User: The target is a YlbF family regulator from a Clostridiales bacterium, and the binder is a nanobody. These are the starting sequences.
Target: MEIMQAAEQLGRAIKESELYRRFESAKSAYENDQTLMGYLGEYQADKKTLERAGQMEEVDTHLVDTLNERIDELYKLVTENPVYIEYVGAQEAVNRLMEEVNIKITHTITGRMPCSHGCADCASCHHEHE
Starting nanobody: QVQLQESGGGLVQAGGSLRVSCAASGRTDVIRVSAWFRQAPGKEREFLAAMNILGRTKYGDSVRGRFTISRDYAKNSVDLQLDGLRPEDTAVYYCAASPGLVVSGFESEYDYWGQGTQVTVSS

Backbone model:
């Protein structure tokens, strides 16, 4: 099997995986959640207004305080939103899969496995350390 | 349509500092994550840093502690402060952006790309 053909097969296996399907579903839910999109749009607009207000020669402290309160509220509305939480979690799971794939490839080529992520069940890692 | 334009590249002596900026124009309201990558000749593109509009950041392992990403909401720009530069930091530095919220080191997650700015570090 040629190297690029094996890489393509690996890519297809990742794409068909449950972890990647979870990510695709979570990304779609994020993209279609109009409440969340509205909060994010308002957050960006308020941050922009806050920065412009802070650049004025006379700073309107009431405006600044009001904006900071709303920005904090929007931050919580976004980060506590289940669609946001699932999207972040699904992406992190895919990232971990990609790291594990890279470790597996490196170990197959070199016969070595780094123990940086707690491979207590990894015989080759423990063998080298004991 | 979103356009990204990098600036601030140039020649700098080893140990020096440089600030590269990424200005966005067009439909900038859809940009929620911005990132910096670099590519040296003959090498694959390398992730440096990303930041979303909520302030969450991610850094590449090779540059953690030396490079700092920041966002200027008023100017719609994302900057990368490059400190402690070494000759091996010589590369074309690329800005990237996405309408997603997740800060990612994977190129495929970014929809928009700038043309790059050259940073050259002399010894």
């Amino acid at each position: 099997m040629e190297i690029m053909q094996a890489a393509e097969q690996l890519g297809r296996a990742i794409k068909e995986s449950e972890l990647y399907r979870r990510f695709e579903s979570a990304k779609s839910a994020y993209e279609n959640d109009q409440t969340l999109m509205g909060y994010l749009g308002e957050y960006q607009a308020d941050k922009k207004t806050l920065e412009r207000a802070g650049q004025m020669e006379e700073v309107d402290t009431h405006l600044v305080d009001t904006l900071n309160e709303r920005i904090d509220e929007l931050y919580k509305l976004v980060t506590e939103n289940p669609v946001y939480i699932e999207y972040v979690g699904a992406q992190e799971a895919v990232n971990r899969l990609m790291e594990e794939v890279n470790i597996k490839i490196t170990h197959t080529i070199t016969g070595r496995m780094p123990c940086s992520h707690g491979c207590a069940d990894c015989a080759s890692c423990h063998h080298e350390h004991e | 349509q979103v356009q990204l334009q990098e600036s601030g590249g140039g020649l700098v002596q080893a140990g020096g500092s440089l600030r590269v900026s990424c200005a966005a124009s067009g439909r900038t309201d859809v940009i929620r994550v911005s990132a910096w990558f670099r590519q040296a000749p003959g090498k694959e593109r390398e992730f440096l840093a990303a930041m979303n509009i909520l302030g969450r950041t991610k850094y590449g392992d090779s540059v953690r502690g030396r490079f700092t990403i920041s966002r200027d909401y008023a100017k719609n720009s994302v900057d990368l402060q490059l400190d402690g530069l070494r000759p091996e930091d010589t590369a074309v530095y690329y800005c990237a952006a996405s309408p997603g919220l997740v800060v990612s080191g994977f190129e495929s997650e970014y929809d928009y790309w700038g043309q790059g700015t050259q940073v050259t570090v002399s010894s």
How does the starting design sit?

Model: It lies against a largely helical face of the target. Structures and outcomes alike are computed, from predicted complexes judged at their interface, not measured in a lab. Numbering runs straight along each chain, not by an antibody scheme. In the binder's CDR1, the I31 backbone hydrogen-bonds to target Q44 and R32 packs against L40. In CDR2, I53 meets L40 and Q44, while L54 sits among Y43, Y75 and Y84. In CDR3, the P99 backbone hydrogen-bonds to Y30, L101 packs among Y30, L40 and Y84, V102 covers V88 and Q91, and F106 rests on M98. Framework residues Y73 and A74 hold the E51 end, though D72 brings a like charge close to E51.

User: The first trial makes one edit, S104T, in CDR3. What does one extra methyl group do?

Model: The edit is predicted to be harmless but no improvement, so the parent stays as it is. S104 has no steady contact with the target, and T104 only grazes N95. A contact that slight probably adds little.

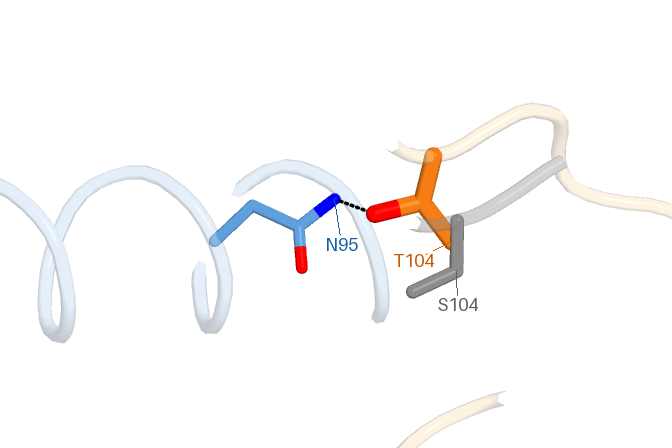
S104T in CDR3, with the old side chain gray, the new one orange and target residue N95 blue. These views use one predicted model apiece and draw its polar contacts as dashes; some don't hold up in repeat predictions, and the text doesn't count them.

User: Trial 2 pairs two CDR3 edits, L101V and F106D. The first trims a greasy side chain; the second swaps an aromatic ring for a negative charge. How does the pair do?

Model: It is predicted to bind far worse, and the parent is kept. In the parent, L101 packs on Y30, L40 and Y84, and F106 on M98. With both edits, the model finds no placement it can trust, so there are no new contacts to read. A charge in place of a ring beside methionine plausibly hurts, but the trial can't separate the two edits.

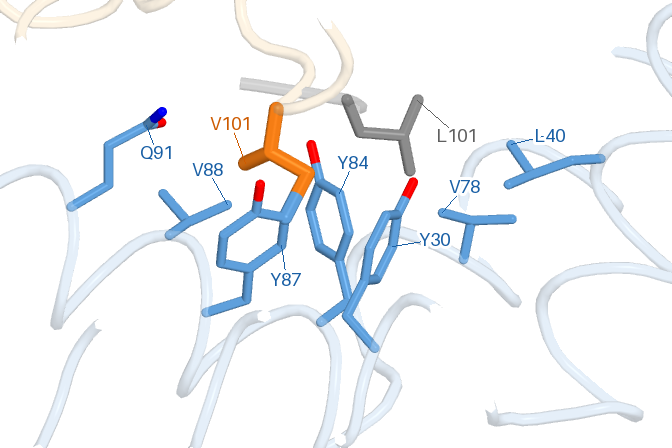
L101V in CDR3, with the surrounding target residues Y30, L40, V78, Y84, Y87, V88 and Q91.

User: Trial 3 is a single CDR2 edit, L54F, a larger and aromatic side chain in the same spot. Does it fit?

Model: Yes: computed binding goes up, and L54F is carried into the new parent. L54 packs on Y43, Y75 and Y84; F54 keeps Y43 and Y75 and adds V78. Nearby, D29's backbone and R32 each gain a hydrogen bond to Q44, while I53 trades L40 for Y43. A broad aromatic ring likely suits this tyrosine-rich patch.

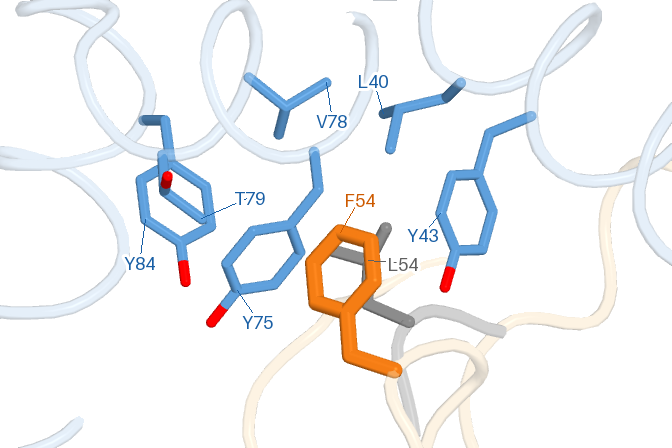
L54F in CDR2, with target residues L40, Y43, Y75, V78, T79 and Y84.

User: Trial 4 works on that parent with I53V in CDR2 and F106L in CDR3. Both keep the side chain greasy but make it smaller. What happens?

Model: The pair underperforms in silico, so the parent doesn't change. I53 packs on Y43 and Q44, but V53 reaches only Q44. F106 packs on N95 and M98, while L106 holds no steady contact. F54 picks up L40 and Y73 picks up K48, which evidently isn't enough. Lost greasy surface at both positions is the likely reason, with the shares unknown.

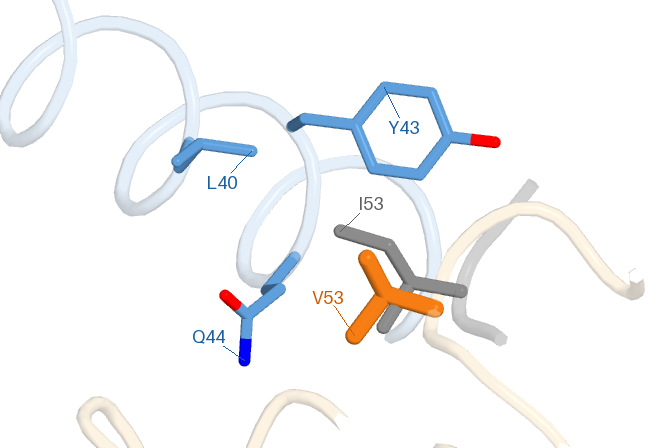
I53V in CDR2, with target residues L40, Y43 and Q44.

User: Trial 5 brings back S104T and adds E109F, which turns a charged CDR3 residue into an aromatic one. Is that a good exchange?

Model: The pair is predicted to be helpful, and both edits join the parent. E109 hydrogen-bonds to Q91; F109 gives that up and packs on F23 and M98. T104 still only brushes the target, at Q91 and N95. Since S104T alone changes nothing in the earlier background, F109 is the likelier source of the gain, as a ring suits greasy neighbours better than a charge does.

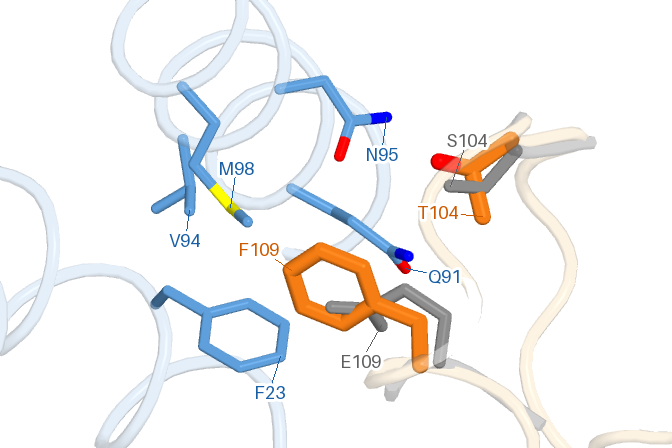
E109F and S104T in CDR3, with target residues F23, Q91, V94, N95 and M98.

User: Trial 6 makes two more CDR3 edits, G100S and V102T. Both introduce a hydroxyl. Can polar contacts pay their way here?

Model: Not in this prediction: the pair is far worse, and the parent stands. On paper it gains plenty. S100 packs on Y87 and hydrogen-bonds to Q91, T102 also hydrogen-bonds to Q91, and D111 forms a salt bridge with K27. But T102 no longer packs on V88, L101 loses Y30, R32 loses its hydrogen bond to Y30, and F109 slips off M98. The new polar contacts seem not to repay the lost packing.

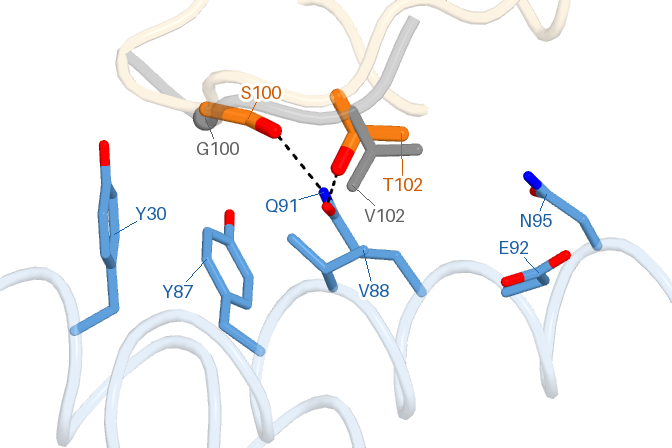
V102T and G100S in CDR3, with target residues Y30, Y87, V88, Q91, E92 and N95.

User: Trial 7 changes V30R in CDR1 and N52D in CDR2. Neither V30 nor N52 has a steady contact with the target. Does anything change?

Model: Yes, the pair outperforms the parent in silico and replaces it. Yet R30 and D52 don't hold the target either. The changes are elsewhere: I53 packs on L40, F54 reaches T79, and R56 hydrogen-bonds to Y75, while R32 loses its hydrogen bond to Q44. The contacts don't show how the edits bring this about, or which one matters.

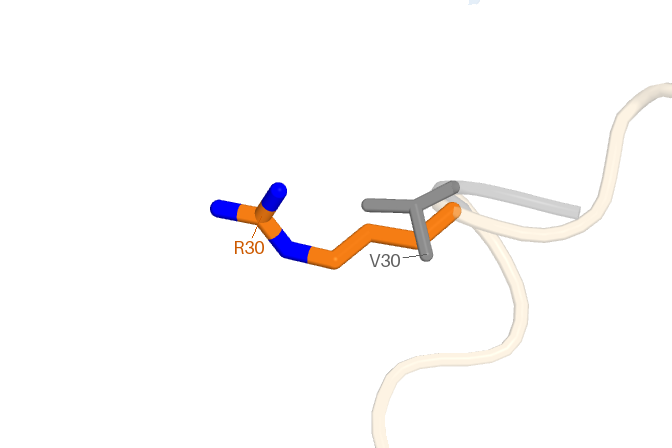
V30R in CDR1, with no target residue close enough to be drawn.

User: Trial 8 combines T28A in CDR1 with F106M in CDR3. Methionine is long and greasy, but has no ring. Can it stand in for F106?

Model: The pair is predicted to destabilize the complex strongly, so the parent remains. F106 packs on N95, M98 and E99; M106 keeps the first two but not E99. A28 loses a glancing touch on Q44. Further off, I53 loses L40 and Y43, and V102 loses Y87. The direct losses look small for so large a drop, and the two edits aren't tested apart.

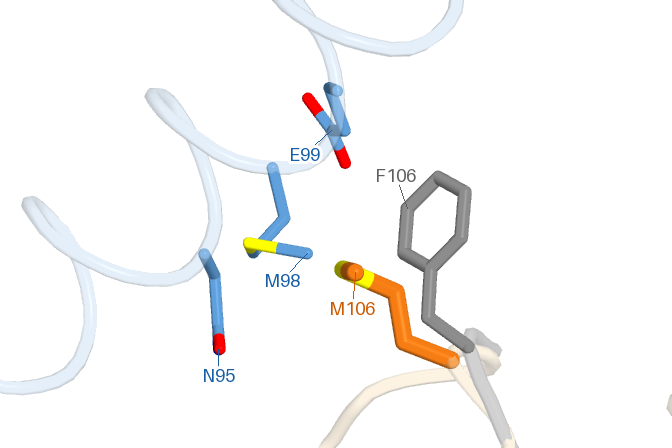
F106M in CDR3, with the old binder laid onto the new pose and target residues N95, M98 and E99.

User: Trial 9 edits R32G in CDR1 and F106L in CDR3. One removes a whole side chain, the other a ring. What does the model make of that?

Model: Computed binding goes down, and the parent is retained. R32 hydrogen-bonds to Y30 and packs on L40, and G32 can do neither through a side chain. L106 again has no steady contact. The binder shifts on the target: R30 finds a salt bridge with E31, but I31's backbone loses Q44 and I53 loses Y43 and Q44. Losing two anchoring side chains at once may explain the shift.

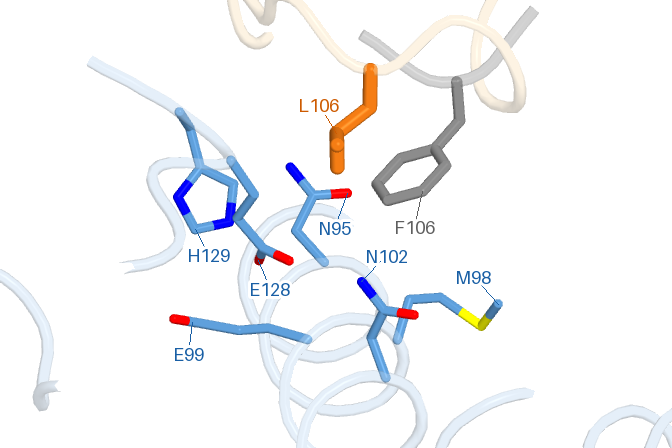
F106L in CDR3, with target residues N95, M98, E99, N102, E128 and H129.

User: Trial 10 tries F54L in CDR2 and F109E in CDR3, which puts the starting residues back at both positions. How does the parent fare without those rings?

Model: It is predicted to bind far worse, so both phenylalanines stay. F54 packs on Y43, Y75, V78, T79 and Y84, and L54 loses V78 and T79. F109 packs on F23, Q91, V94 and M98, whereas E109 holds nothing steadily. The result fits the idea that both patches favor aromatic rings, although it doesn't divide the loss between them.

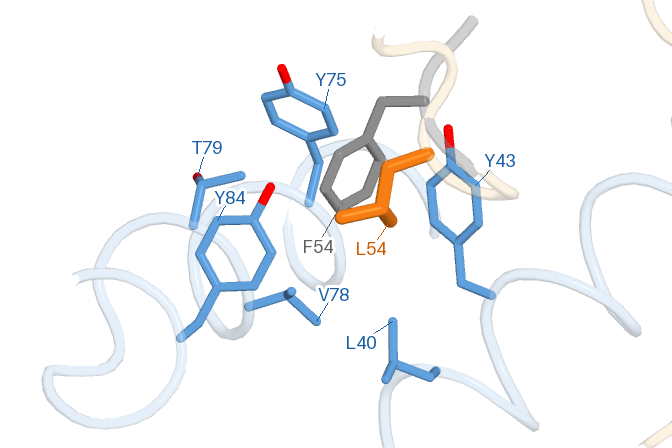
F54L in CDR2, with target residues L40, Y43, Y75, V78, T79 and Y84.

User: Trial 11 is a single CDR1 edit, D29S. It removes a negative charge from a residue that only grazes Q44. Does that matter?

Model: Surprisingly, yes: the edit is predicted to be very harmful, and the parent keeps D29. S29 touches Q44 as lightly as D29 does. The losses lie elsewhere, with I53 leaving L40 and Y43 and V102 leaving Y87. The contacts don't say why this edit would cause them.

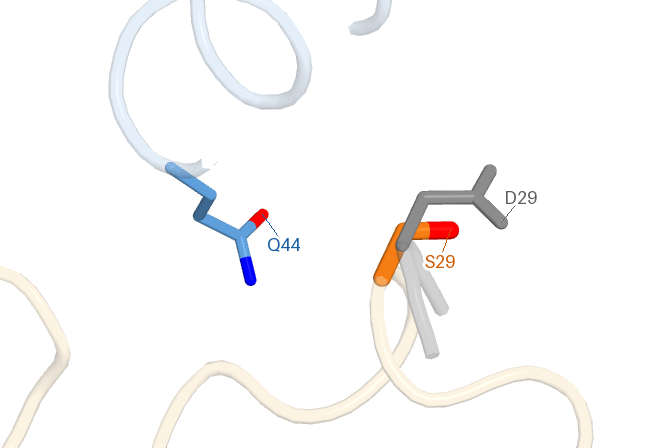
D29S in CDR1, with target residue Q44.

User: Trial 12 sets R56F in CDR2 beside V103Q in CDR3. Does another ring help near the tyrosines?

Model: No, the pair is predicted to bind worse, and the parent holds. R56 hydrogen-bonds to Y75 and Y84, while F56 merely grazes Y75. Q103 does gain a backbone hydrogen bond to N95, but V102 loses Y87 and F109 loses Q91. Phenylalanine's side chain can't hydrogen-bond as arginine's does, which probably counts here.

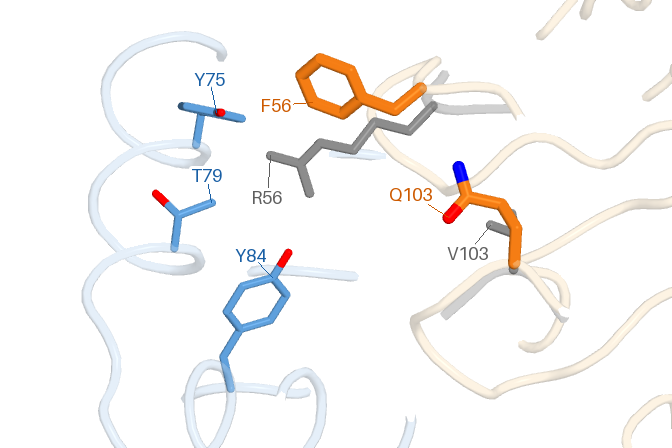
R56F in CDR2 and V103Q in CDR3, with target residues Y75, T79 and Y84.

User: Trial 13 edits two CDR3 positions, V102L and F109R. One side chain grows, and the other gains a positive charge. Better or worse?

Model: Far worse, by prediction, and the parent is unchanged. V102 packs on Y87, V88 and Q91, but L102 lands on E92 and N95 instead. R109 only skims V94 and N95, leaving F23 and M98 uncovered. L101 gains V88 and a backbone hydrogen bond to Q91, yet I31, I53 and R56 all lose contacts. A charged side chain is probably a poor match for the greasy patch under F109, though V102L may share the blame.

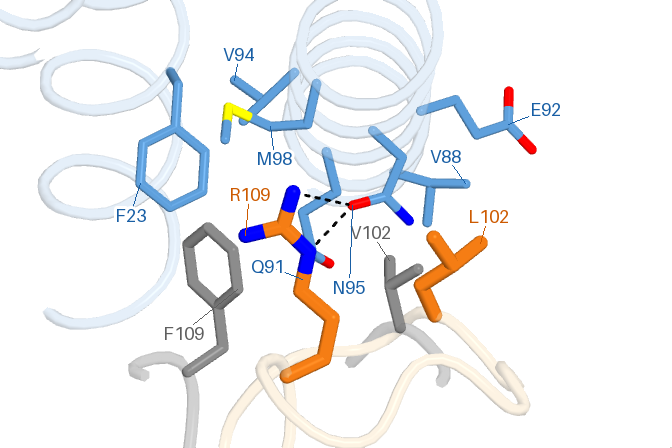
V102L and F109R in CDR3, with target residues F23, V88, Q91, E92, V94, N95 and M98.

User: Trial 14 tries P99V and T104A, again in CDR3. What do these smaller adjustments do?

Model: They are predicted to weaken binding greatly, so neither is kept. P99's backbone hydrogen-bonds to Y30, and V99 only grazes Y87. T104 now hydrogen-bonds to N95 in the parent, which A104 can't do through its side chain. I31 also loses its backbone bond to Q44, and I53 loses L40 and Y43. Lost hydrogen bonds are a plausible cause, but not one that can be pinned on either edit.

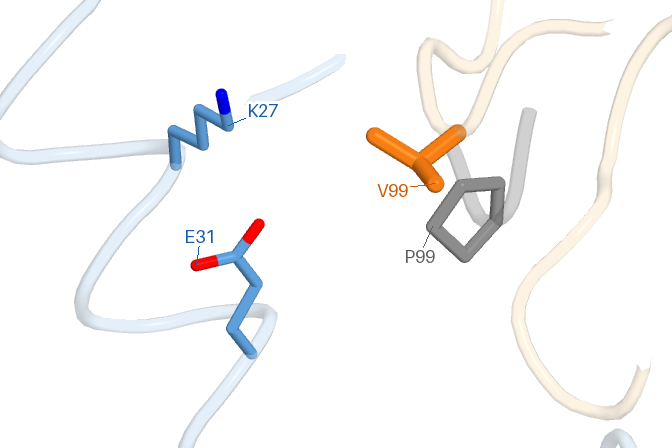
P99V in CDR3, with target residues K27 and E31.

User: Trial 15 tests F109M by itself. Is greasiness enough at this position, or does the ring matter?

Model: The edit is predicted to be harmful, and F109 stays in the parent. M109 still packs on F23 and V94 but gives up Q91 and M98, and I53 and V102 each lose a contact too. As this is a single edit, it suggests that the ring covers the patch better than a flexible, greasy chain.

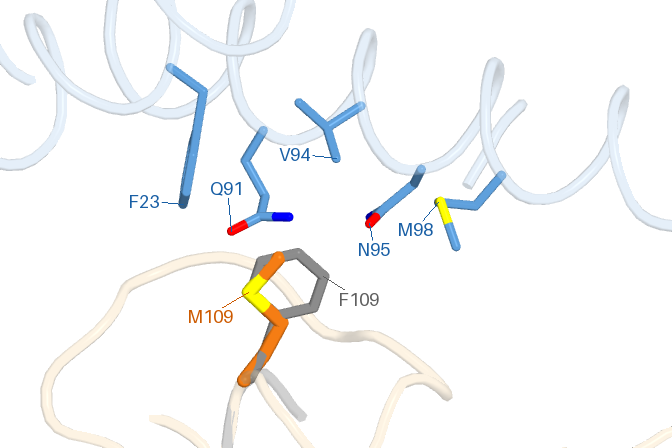
F109M in CDR3, with target residues F23, Q91, V94, N95 and M98.

User: Trial 16 edits L101I and F106I in CDR3. Leucine and isoleucine are the same size, so is only the shape at 101 in question?

Model: That and the ring at 106, and together the edits underperform the parent, which stands. L101 packs on Y30, L40, Y84 and Y87; I101 swaps L40 for V88. I106 keeps N95 and M98 but not E99, while F109 loses Q91 and M98. The branched side chains probably fill these spots less well, but their effects can't be separated.

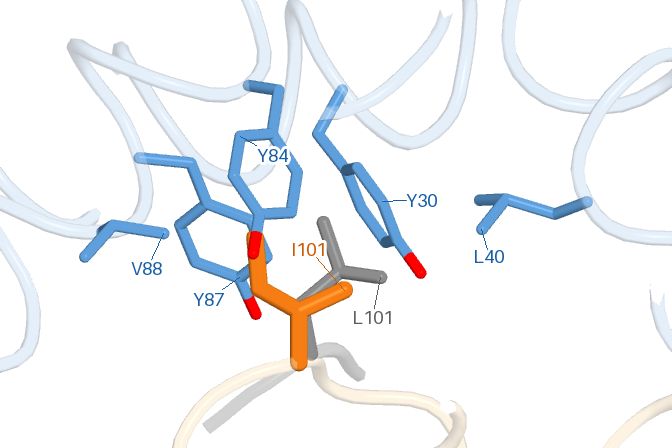
L101I in CDR3, with target residues Y30, L40, Y84, Y87 and V88.

User: Which design is best overall, then?

Model: The parent set in trial 7, carrying V30R, N52D, L54F, S104T and E109F. It is predicted to bind far better than the starting design, with a confidently modelled interface.
Best design: QVQLQESGGGLVQAGGSLRVSCAASGRTDRIRVSAWFRQAPGKEREFLAAMDIFGRTKYGDSVRGRFTISRDYAKNSVDLQLDGLRPEDTAVYYCAASPGLVVTGFESFYDYWGQGTQVTVSS

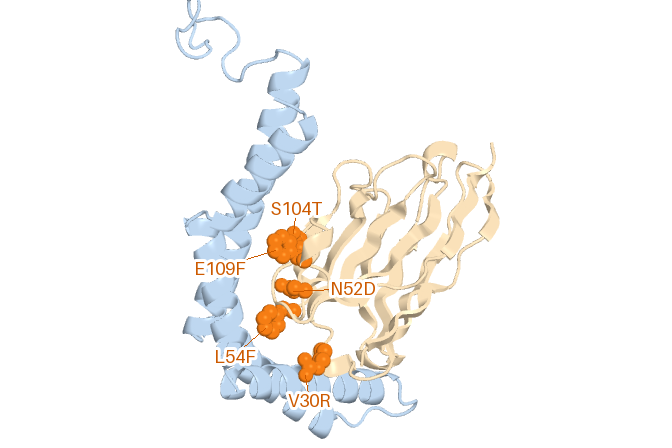
The whole complex, with the target pale blue, the binder pale orange and the side chains that differ from the start shown as orange spheres.

User: What does this target want from a binder?

Model: The predictions favor broad, greasy contact along the helices, pinned by a few hydrogen bonds. Position 54 favors phenylalanine over leucine among Y43, Y75, V78, T79 and Y84. Position 109 favors phenylalanine over F23, V94 and M98: methionine alone does worse, and the pairs carrying glutamate or arginine do far worse. At 106, phenylalanine is the safest choice, since every pair that replaces it loses, though it is never tested alone.

L101, V102 and I53 look best left as medium-sized greasy residues, with the same caution about paired edits. R32 and R56 supply hydrogen bonds to Y30, Y75 and Y84, and the backbones of I31 and P99 add others to Q44 and Y30, so these positions are worth keeping. Keep D29 as well, although its contacts don't explain why. T104 is harmless and may help through N95.

What to avoid is charge or lost bulk where the binder meets greasy helix surface, and new polar contacts bought at the price of packing.